# Nanobody variants against a Nitrospirales SprT-like domain-containing protein

Target, an SprT-like domain-containing protein from Nitrospirales: MPFGYYHQLNAKAKRIYRASDKVSDFQLPNVSVVRPVLRKIFEALQAESHLRTQKWTQRLLNRLTSQLHIRPIRFELLDIRPSNPRMELYGLYYPMEGRRIPRIQVWMRTAKRHQVVAFRTFLRTLLHELCHHLDYDCLGLKDSFHTKGFYGREASLASQVLSLVDTASWGTGHSSKMGKRKRKI

Starting nanobody (VHH), numbered sequentially along the chain: QVQLQESGGGLVQAGGSLRLSCAASGRLSDIFIMGWFRQAPGKEREFVAAVFWSVGTTYYADSVKGRFTISRDNAKNTVFLQMNSLKPEDTAVYYCAGLDLPEDIDSPDDVKYWGKGTQVTVSS

The predicted pose of the binder on its target:
Amino acid sequence: MPFGYYHQLNAKAKRIYRASDKVSDFQLPNVSVVRPVLRKIFEALQAESHLRTQKWTQRLLNRLTSQLHIRPIRFELLDIRPSNPRMELYGLYYPMEGRRIPRIQVWMRTAKRHQVVAFRTFLRTLLHELCHHLDYDCLGLKDSFHTKGFYGREASLASQVLSLVDTASWGTGHSSKMGKRKRKI
Amino acid sequence: QVQLQESGGGLVQAGGSLRLSCAASGRLSDIFIMGWFRQAPGKEREFVAAVFWSVGTTYYADSVKGRFTISRDNAKNTVFLQMNSLKPEDTAVYYCAGLDLPEDIDSPDDVKYWGKGTQVTVSS
């Protein structure tokens, strides 16, 4: 059953939507090769380093696009999420346009408090935008809609990538101040 | 840290063909796109063709589309330009180009590594 906006799409867009909905998961050929890069991104975000976050996130995308044999994506780390009273913008994907190569933009800091985004949120945002790229370069779609299939593929990718994450083990530095995060039992 | 070496240039009659080669060596991990640019006397360096190294997708300038073919041999780190139906207007120095992740594939300003160039002269 499609989302409500499906009924307002023209016939071409409806065909694209239905093709997207037929594919509910996505398997990476060798997800384990990205584990060291994920740790570097975690450390970069912990250090609040824009430069290192940019570098290692680009490396992650390069490894993913190379193993999939698809076009590379230029990663652009931006600072503070844009917002208006109704919404806050987490990330964007731009497909190949003429001679301009594909791009993913993700913002490093929240709109109101300017806090560096949580590592898992950063990854989920990145994988969401990557799913748009996969719609073009793996599924051969002419446009990329948010379909149930799209979200199934996003969940499939997040499950695979996040299975490699062990932030408890990675966060071994000394801290004289206890974290603010409350544990729920 | 990347070196690009072109070969295959020369003199050819209009309507003829040439095949250019470009061998890449050094640290190739930051090259995702290979291409060809050319510069005629008194003109700016202009885009000819590019290939995405991993996937093999190609792009061409309108002026060469249908006549030129870019290809690559990943095992030999080599890119080729097959030039058919050559015209006097194709006379230029042809430069191999290595691109990291450019903003635009057709901008000379976004090229990270240039070859030395090879002369192609098409006589009428």
């Amino acid at each position: 059953m499609p989302f409500g906006y499906y009924h307002q799409l023209n016939a071409k867009a409806k065909r694209i939507y239905r093709a997207s909905d037929k594919v509910s998961d996505f398997q990476l050929p060798n997800v384990s090769v990205v584990r060291p890069v994920l740790r570097k991104i975690f450390e970069a975000l912990q250090a609040e380093s824009h430069l290192r976050t940019q570098k290692w996130t680009q490396r992650l995308l390069n490894r993913l696009t190379s193993q999939l044999h698809i076009r590379p994506i230029r990663f652009e780390l931006l600072d503070i999420r844009p917002s208006n009273p109704r919404m806050e913008l987490y990330g964007l994907y731009y497909p190949m346009e003429g001679r301009r190569i594909p791009r993913i933009q993700v913002w490093m800091r929240t709109a109101k408090r300017h806090q560096v985004v949580a590592f898992r949120t950063f990854l989920r945002t990145l994988l969401h935008e990557l799913c748009h790229h996969l719609d073009y370069d793996c599924l051969g779609l002419k446009d990329s809609f948010h379909t149930k299939g799209f979200y199934g593929r996003e969940a499939s990718l997040a499950s695979q990538v996040l299975s490699l994450v062990d932030t408890a083990s990675w966060g071994t530095g000394h801290s004289s101040k206890m974290g603010k995060r409350k544990r729920k039992i | 840290q990347v070196q690009l070496q072109e070969s295959g240039g020369g003199l050819v009659q209009a309507g003829g063909s040439l095949r250019l080669s470009c061998a890449a060596s050094g640290r190739l991990s930051d090259i995702f796109i290979m291409g060809w640019f050319r510069q005629a006397p008194g003109k700016e360096r202009e885009f000819v063709a590019a290939v995405f190294w991993s996937v093999g997708t190609t792009y061409y300038a309108d002026s060469v589309k249908g006549r030129f073919t870019i290809s690559r041999d990943n095992a030999k780190n080599t890119v080729f330009l097959q030039m058919n139906s050559l015209k006097p207007e194709d006379t230029a120095v042809y430069y191999c180009a290595g691109l990291d992740l450019p903003e635009d594939i057709d901008s000379p300003d976004d090229v990270k590594y240039w070859g030395k160039g090879t002369q192609v002269t098409v006589s009428s």

All structures and binding effects described here were computed rather than measured.

## 1. I31T

Binder residue I31, in CDR1, had no consistent contact with the target. Once I31T was introduced, the predicted interaction weakened sharply, and the starting design remained the baseline. The variant could not be placed reliably on the target. Threonine is smaller and more polar than isoleucine, but the contacts did not explain the loss.

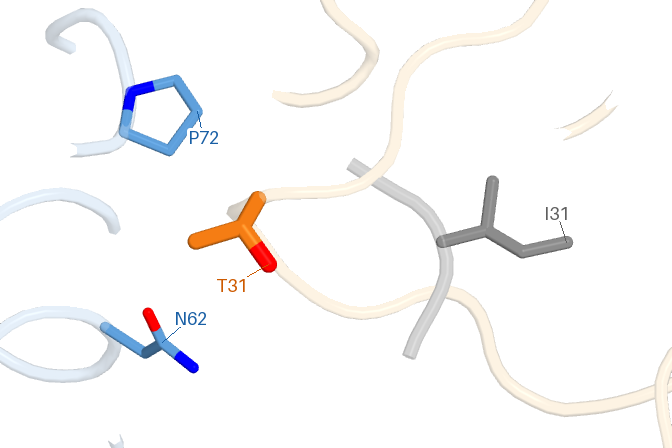
I31T overlaid on the baseline pose near target N62 and P72, with the old side chain in gray, the new one in orange and target residues in blue. Here and below, any dashes link polar atoms that lie close in one sampled model; only those that persist from model to model count as bonds in the text.

## 2. P102Q

In the binder's CDR3, P102 rested against target I101. With P102Q, the complex was predicted to be far less stable, and the mutation was dropped. No dependable binding geometry emerged. Proline restricts the backbone and offers a small nonpolar surface, so a flexible, polar glutamine may have removed both features.

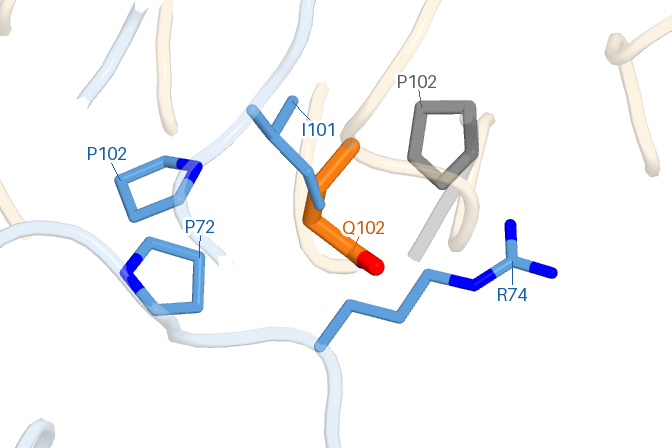
Binder P102Q overlaid on the baseline pose, with target P72, R74, I101 and P102.

## 3. F52V

The ring of binder F52, in CDR2, lay against target R71, P72 and M96. Model output for F52V indicated severely impaired binding, so the baseline stood. The variant's position on the target was uncertain. Valine was probably too short to span a patch that the broad aromatic ring had covered.

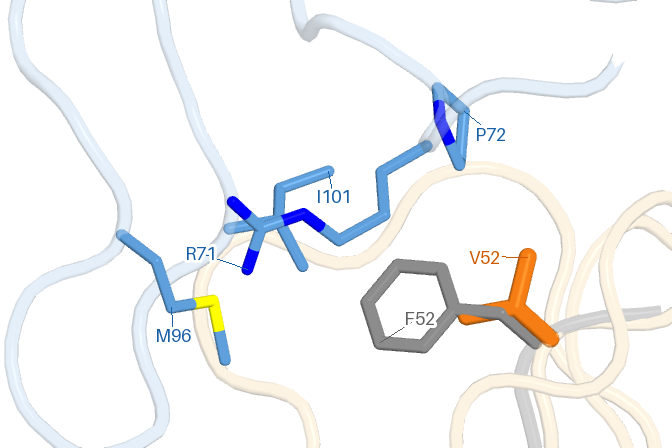
F52V with target R71, P72, M96 and I101.

## 4. L101W

Binder L101, in CDR3, touched target Q58, P72 and I101 and formed a backbone hydrogen bond to target R74. Once L101W was introduced, the modelled interaction weakened greatly, and leucine was retained. No reliable pose was obtained. Although tryptophan is also hydrophobic, its rigid double ring may not have fitted the space that leucine occupied.

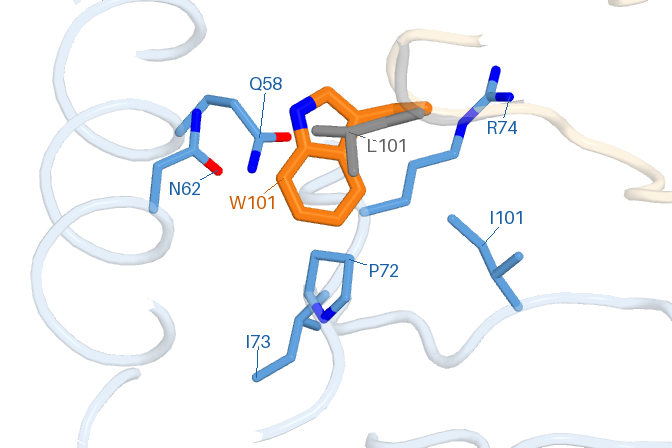
Binder L101W overlaid on the baseline pose, with target Q58, N62, P72, R74 and I101.

## 5. F32I

Binder F32, in CDR1, contacted N62 on a target helix and P72 in a target loop. With F32I, the complex was expected to be less stable, and the variant was set aside. Isoleucine still touched P72 but no longer N62, suggesting that it lacked the reach to bridge the two.

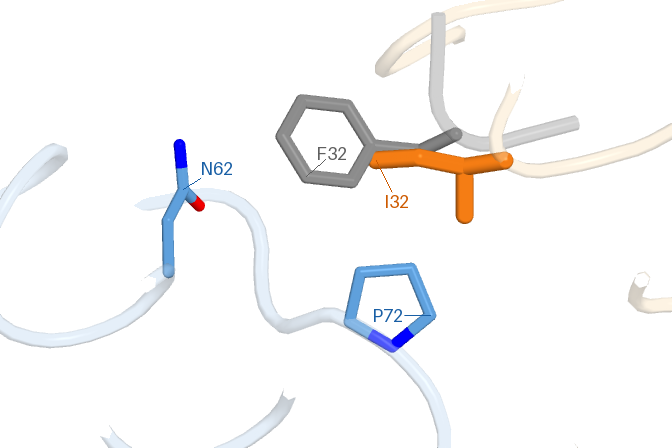
F32I with target N62 and P72.

## 6. E103G

In CDR3, binder E103 shared a backbone-to-backbone hydrogen bond with target I101. The model indicated impaired binding for E103G, which was not kept. The hydrogen bond survived, so the contacts gave no direct explanation. Glycine may have loosened the loop, or removed a useful negative charge near target R74 and R100.

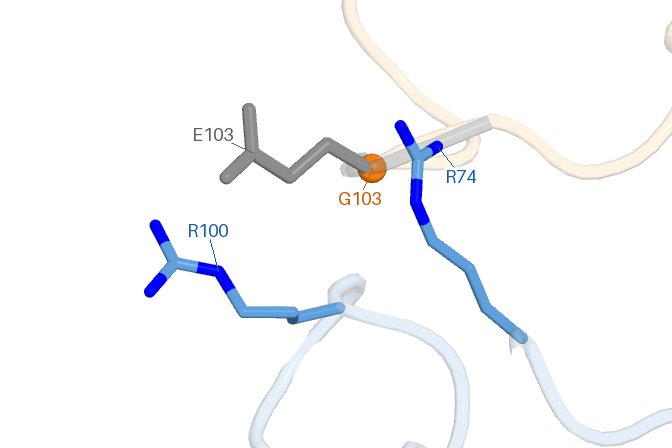
E103G with target R74 and R100.

## 7. I105Y

Binder I105, in CDR3, lay against target R99 and was hydrogen-bonded to it through both backbones. After I105Y, the predicted interaction was essentially unaltered, and the baseline did not change.

Tyrosine kept both interactions and also reached target M96. However, binder F47 lost its contact with target R99, and binder Y60 lost its backbone hydrogen bond to the same arginine. The gain and losses may have cancelled.

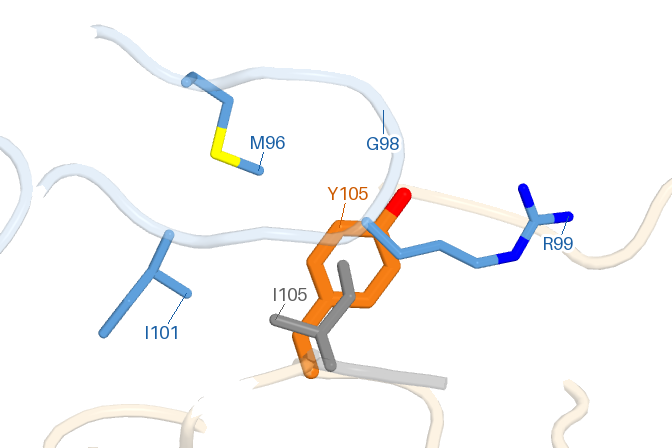
I105Y with target M96, G98, R99 and I101.

## 8. D106L

Binder D106, also in CDR3, pressed against target R99 and formed a salt bridge with it. With D106L, the computed complex was less stable, and the mutation was discarded.

Leucine still touched R99 but could not pair with its charge. Binder D104 picked up contact and a salt bridge with R99, and binder F52 reached target I101. Meanwhile, binder F47 and Y60 lost their interactions with R99, and binder E103 lost its backbone bond to target I101. A bulky nonpolar group may have disturbed the seating of the arginine.

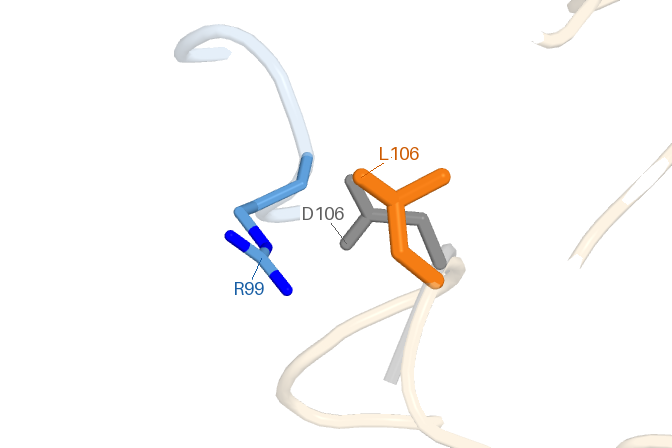
D106L with target R99.

## 9. D106G

D106G removed the same binder aspartate, which had been salt-bridged to target R99. Model output showed improved binding, and this variant became the baseline.

Glycine only grazed R99. The backbone bonds from binder Y60 to target R99 and from binder E103 to target I101 disappeared, as did the salt bridge between binder D104 and target R100. These losses did not explain the gain, but they showed that the D106 salt bridge was dispensable. Unlike leucine, glycine may have left R99 room or let CDR3 adopt a more favorable backbone shape.

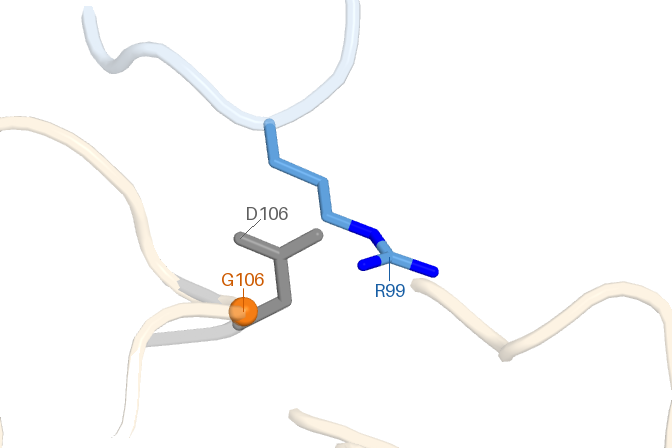
D106G with target R99.

## 10. F52E

In the D106G baseline, binder F52 covered target R71, P72, M96 and I101. Once F52E was introduced, the predicted interaction weakened drastically, and phenylalanine stayed.

Of those partners, glutamate touched only R71. Binder I105 gained contact with target I101, but binder P102 lost it. Binder V55 also left target H69, and binder Y59 lost its hydrogen bond to target R71. Together with F52V, this suggested that the largely nonpolar patch needed a broad hydrophobic side chain, which a charge opposite to R71 could not replace.

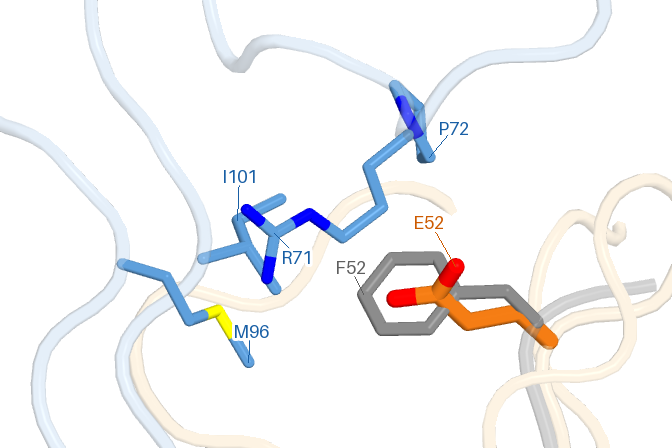
F52E with target R71, P72, M96 and I101.

## 11. I105L

Binder I105 still met target R99 through side-chain contact and a backbone hydrogen bond. With I105L, the complex was predicted to be more stable, making I105L/D106G the baseline.

Leucine preserved both interactions and extended to target M96 and I101. Binder D104 gained a salt bridge with target R99, while binder F52 gave up target M96 and binder P102 gave up target I101. Leucine branches farther from the backbone than isoleucine and probably fitted this surface better. Tyrosine had reached M96 but not I101, although it was tested before D106G was present.

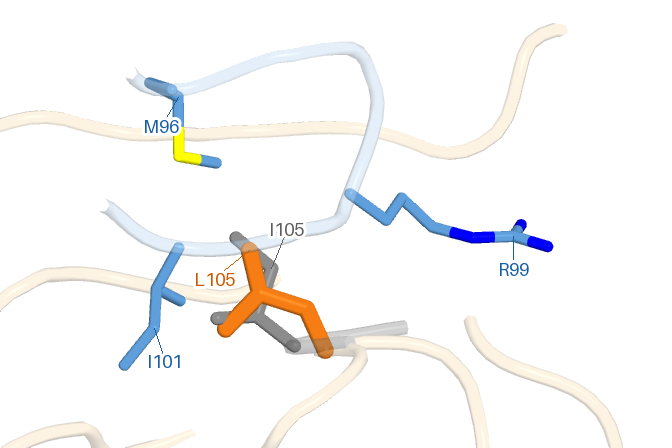
I105L with target M96, R99 and I101.

## 12. D104N

Binder D104, in CDR3, now formed a salt bridge with target R99. For D104N, the model gave roughly unaltered binding, and aspartate was retained. The similarly sized but neutral asparagine only brushed target R99 and R100. The salt bridge therefore appeared to contribute little, as is common when the cost of shedding water offsets the attraction between charges.

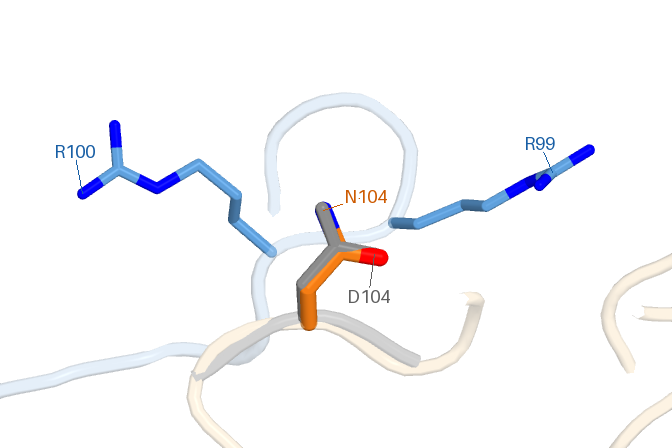
D104N with target R99 and R100.

## 13. I33F

Binder I33, in CDR1, made only marginal contact with target I101. Once I33F was introduced, the modelled interaction became much weaker, and the variant was rejected.

Phenylalanine made fuller contact with target I101, but binder F52 lost its hold on that residue. Binder L101 also stopped resting against target R74, and binder L105 against target M96. The added bulk probably crowded neighbors that were already well placed.

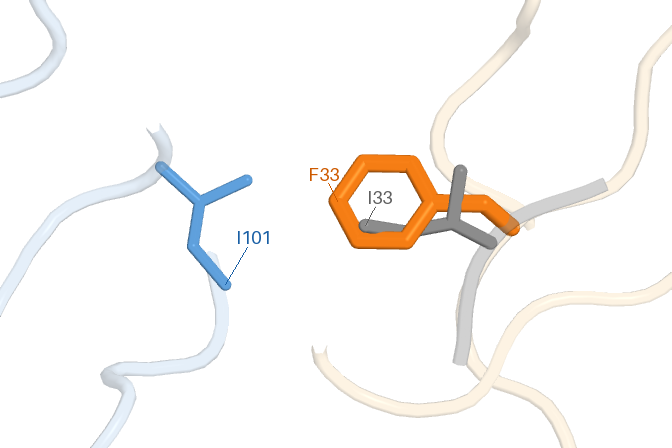
I33F with target I101.

## 14. I31T

I31T was tested again, now in the I105L/D106G baseline, where binder I31 still lacked a consistent target contact. With this mutation, the complex was expected to be more stable, and I31T/I105L/D106G became the baseline.

Threonine settled against target N62 and P72, both of which binder F32 relinquished. Binder D30 gained contact and a hydrogen bond with target S66. In CDR3, binder P102 regained target I101, while binder L101 lost its side-on contact with target R74. CDR1 appeared to have shifted, bringing a small polar residue against the polar helix surface.

The same mutation had been strongly unfavorable in the starting design. Its predicted benefit thus depended on the CDR3 changes, although no variant showed whether one or both were required.

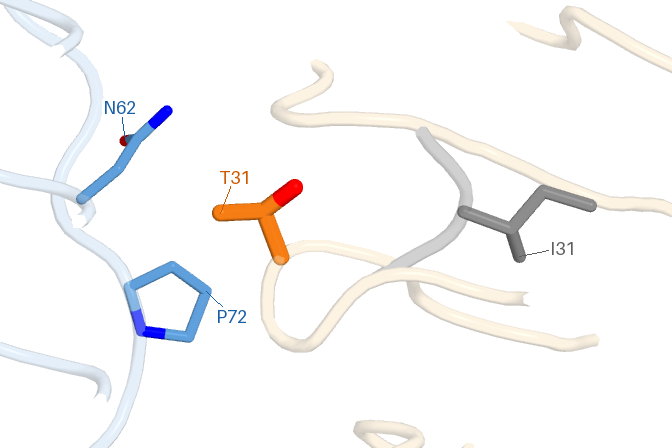
I31T with target N62 and P72, the I31 binder overlaid on the variant's pose.

## 15. L101R

In this baseline, binder L101 touched target Q58 and P72 and retained its backbone hydrogen bond to target R74. Model output for L101R showed greatly impaired binding, and the mutation was not carried forward.

Arginine kept the Q58 contact and the hydrogen bond but lost P72. It also brought a positive charge near target R74, which may have been repulsive. Taken with L101W, the result pointed to a site suited to a medium-sized nonpolar side chain.

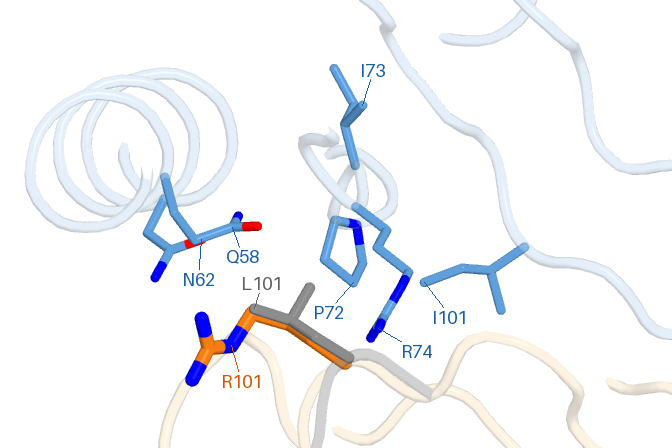
Binder L101R with target Q58, N62, P72, R74 and I101.

## 16. V55F

Binder V55, in CDR2, sat against the target loop formed by H69, I70 and R71. After V55F, the predicted interaction weakened substantially, so valine was kept.

Phenylalanine touched the same residues, and the only contact lost was between binder T57 and target R71. That change hardly accounted for so large an effect. The ring may have been too bulky for CDR2 to sit closely against the loop.

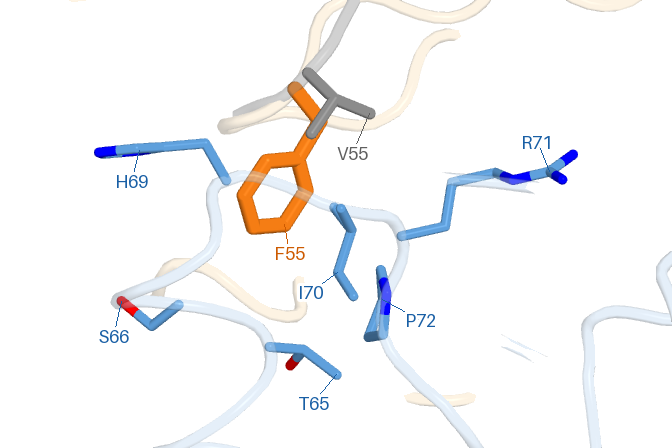
V55F with target T65, S66, H69, I70, R71 and P72.

## 17. L105P

Binder L105 contacted target M96, R99 and I101 and shared a backbone hydrogen bond with R99. With L105P, the computed complex was far less stable, and the baseline was unchanged.

Proline still touched R99 and I101 but lost M96 and the hydrogen bond. Binder F52 recovered target M96, while binder Y59 lost its hydrogen bond to target R71 and binder P102 lost target I101. Isoleucine, tyrosine and leucine had all preserved the backbone bond at position 105. Proline has no amide hydrogen and constrains the backbone, which probably broke this pairing.

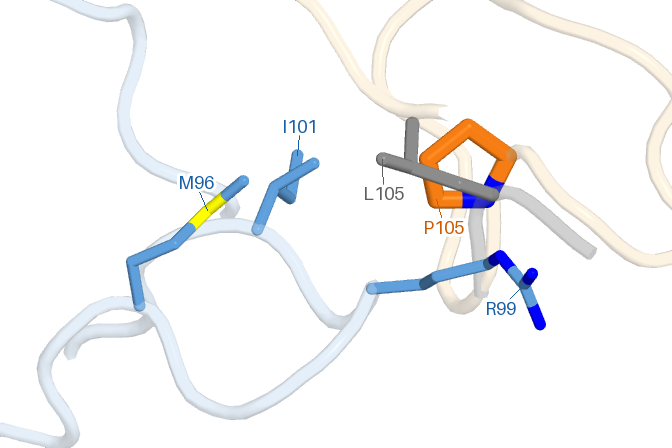
L105P with target M96, R99 and I101.

## Final design and target preferences

The best design was I31T/I105L/D106G, which had a confidently modelled interface and was predicted to bind far better than the starting nanobody.

Final sequence: QVQLQESGGGLVQAGGSLRLSCAASGRLSDTFIMGWFRQAPGKEREFVAAVFWSVGTTYYADSVKGRFTISRDNAKNTVFLQMNSLKPEDTAVYYCAGLDLPEDLGSPDDVKYWGKGTQVTVSS

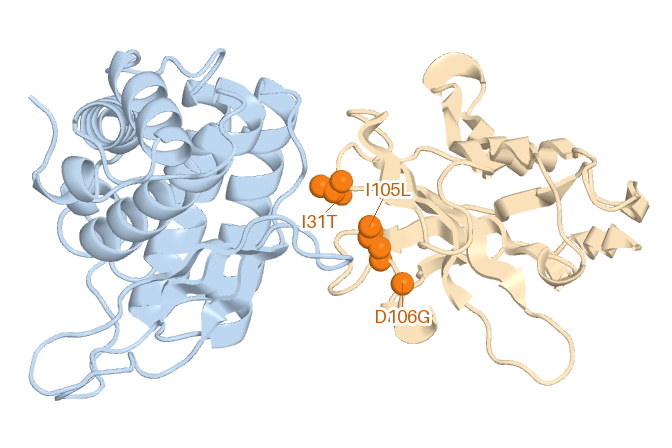
The whole final complex, with the target in pale blue, the binder in pale orange and side chains differing from the start as orange spheres.

The predictions favored nonpolar side chains of well-matched size against the target loops spanning H69–P72 and M96–I101. On the binder, these were an aromatic F52 over target R71, P72 and I101, a compact V55 against target H69–R71, L101 against target Q58 and P72, and L105 across target M96, R99 and I101. They also favored keeping binder P102 against target I101 and a backbone at position 105 able to hydrogen-bond to target R99. Binder F47, S54, T57 and Y59 added contacts but were never varied.

At the edges, the predictions favored glycine at binder position 106 and, with the CDR3 changes in place, threonine at 31, accompanied by a hydrogen bond from binder D30 to target S66. Charge mattered unevenly around the target's arginines. The salt bridges from binder D104 and D106 were expendable, whereas binder E103 was preferred to glycine and ended up paired with target R100, despite lying near the like-charged target E76.

The changes to avoid, according to the predictions, were extra bulk at binder positions 33, 55 and 101, a small or acidic residue at 52, a positive charge at 101, glutamine at 102, proline at 105 and leucine at 106. Isoleucine at 32 was also disfavored in the starting design, where F32 still bridged target N62 and P72.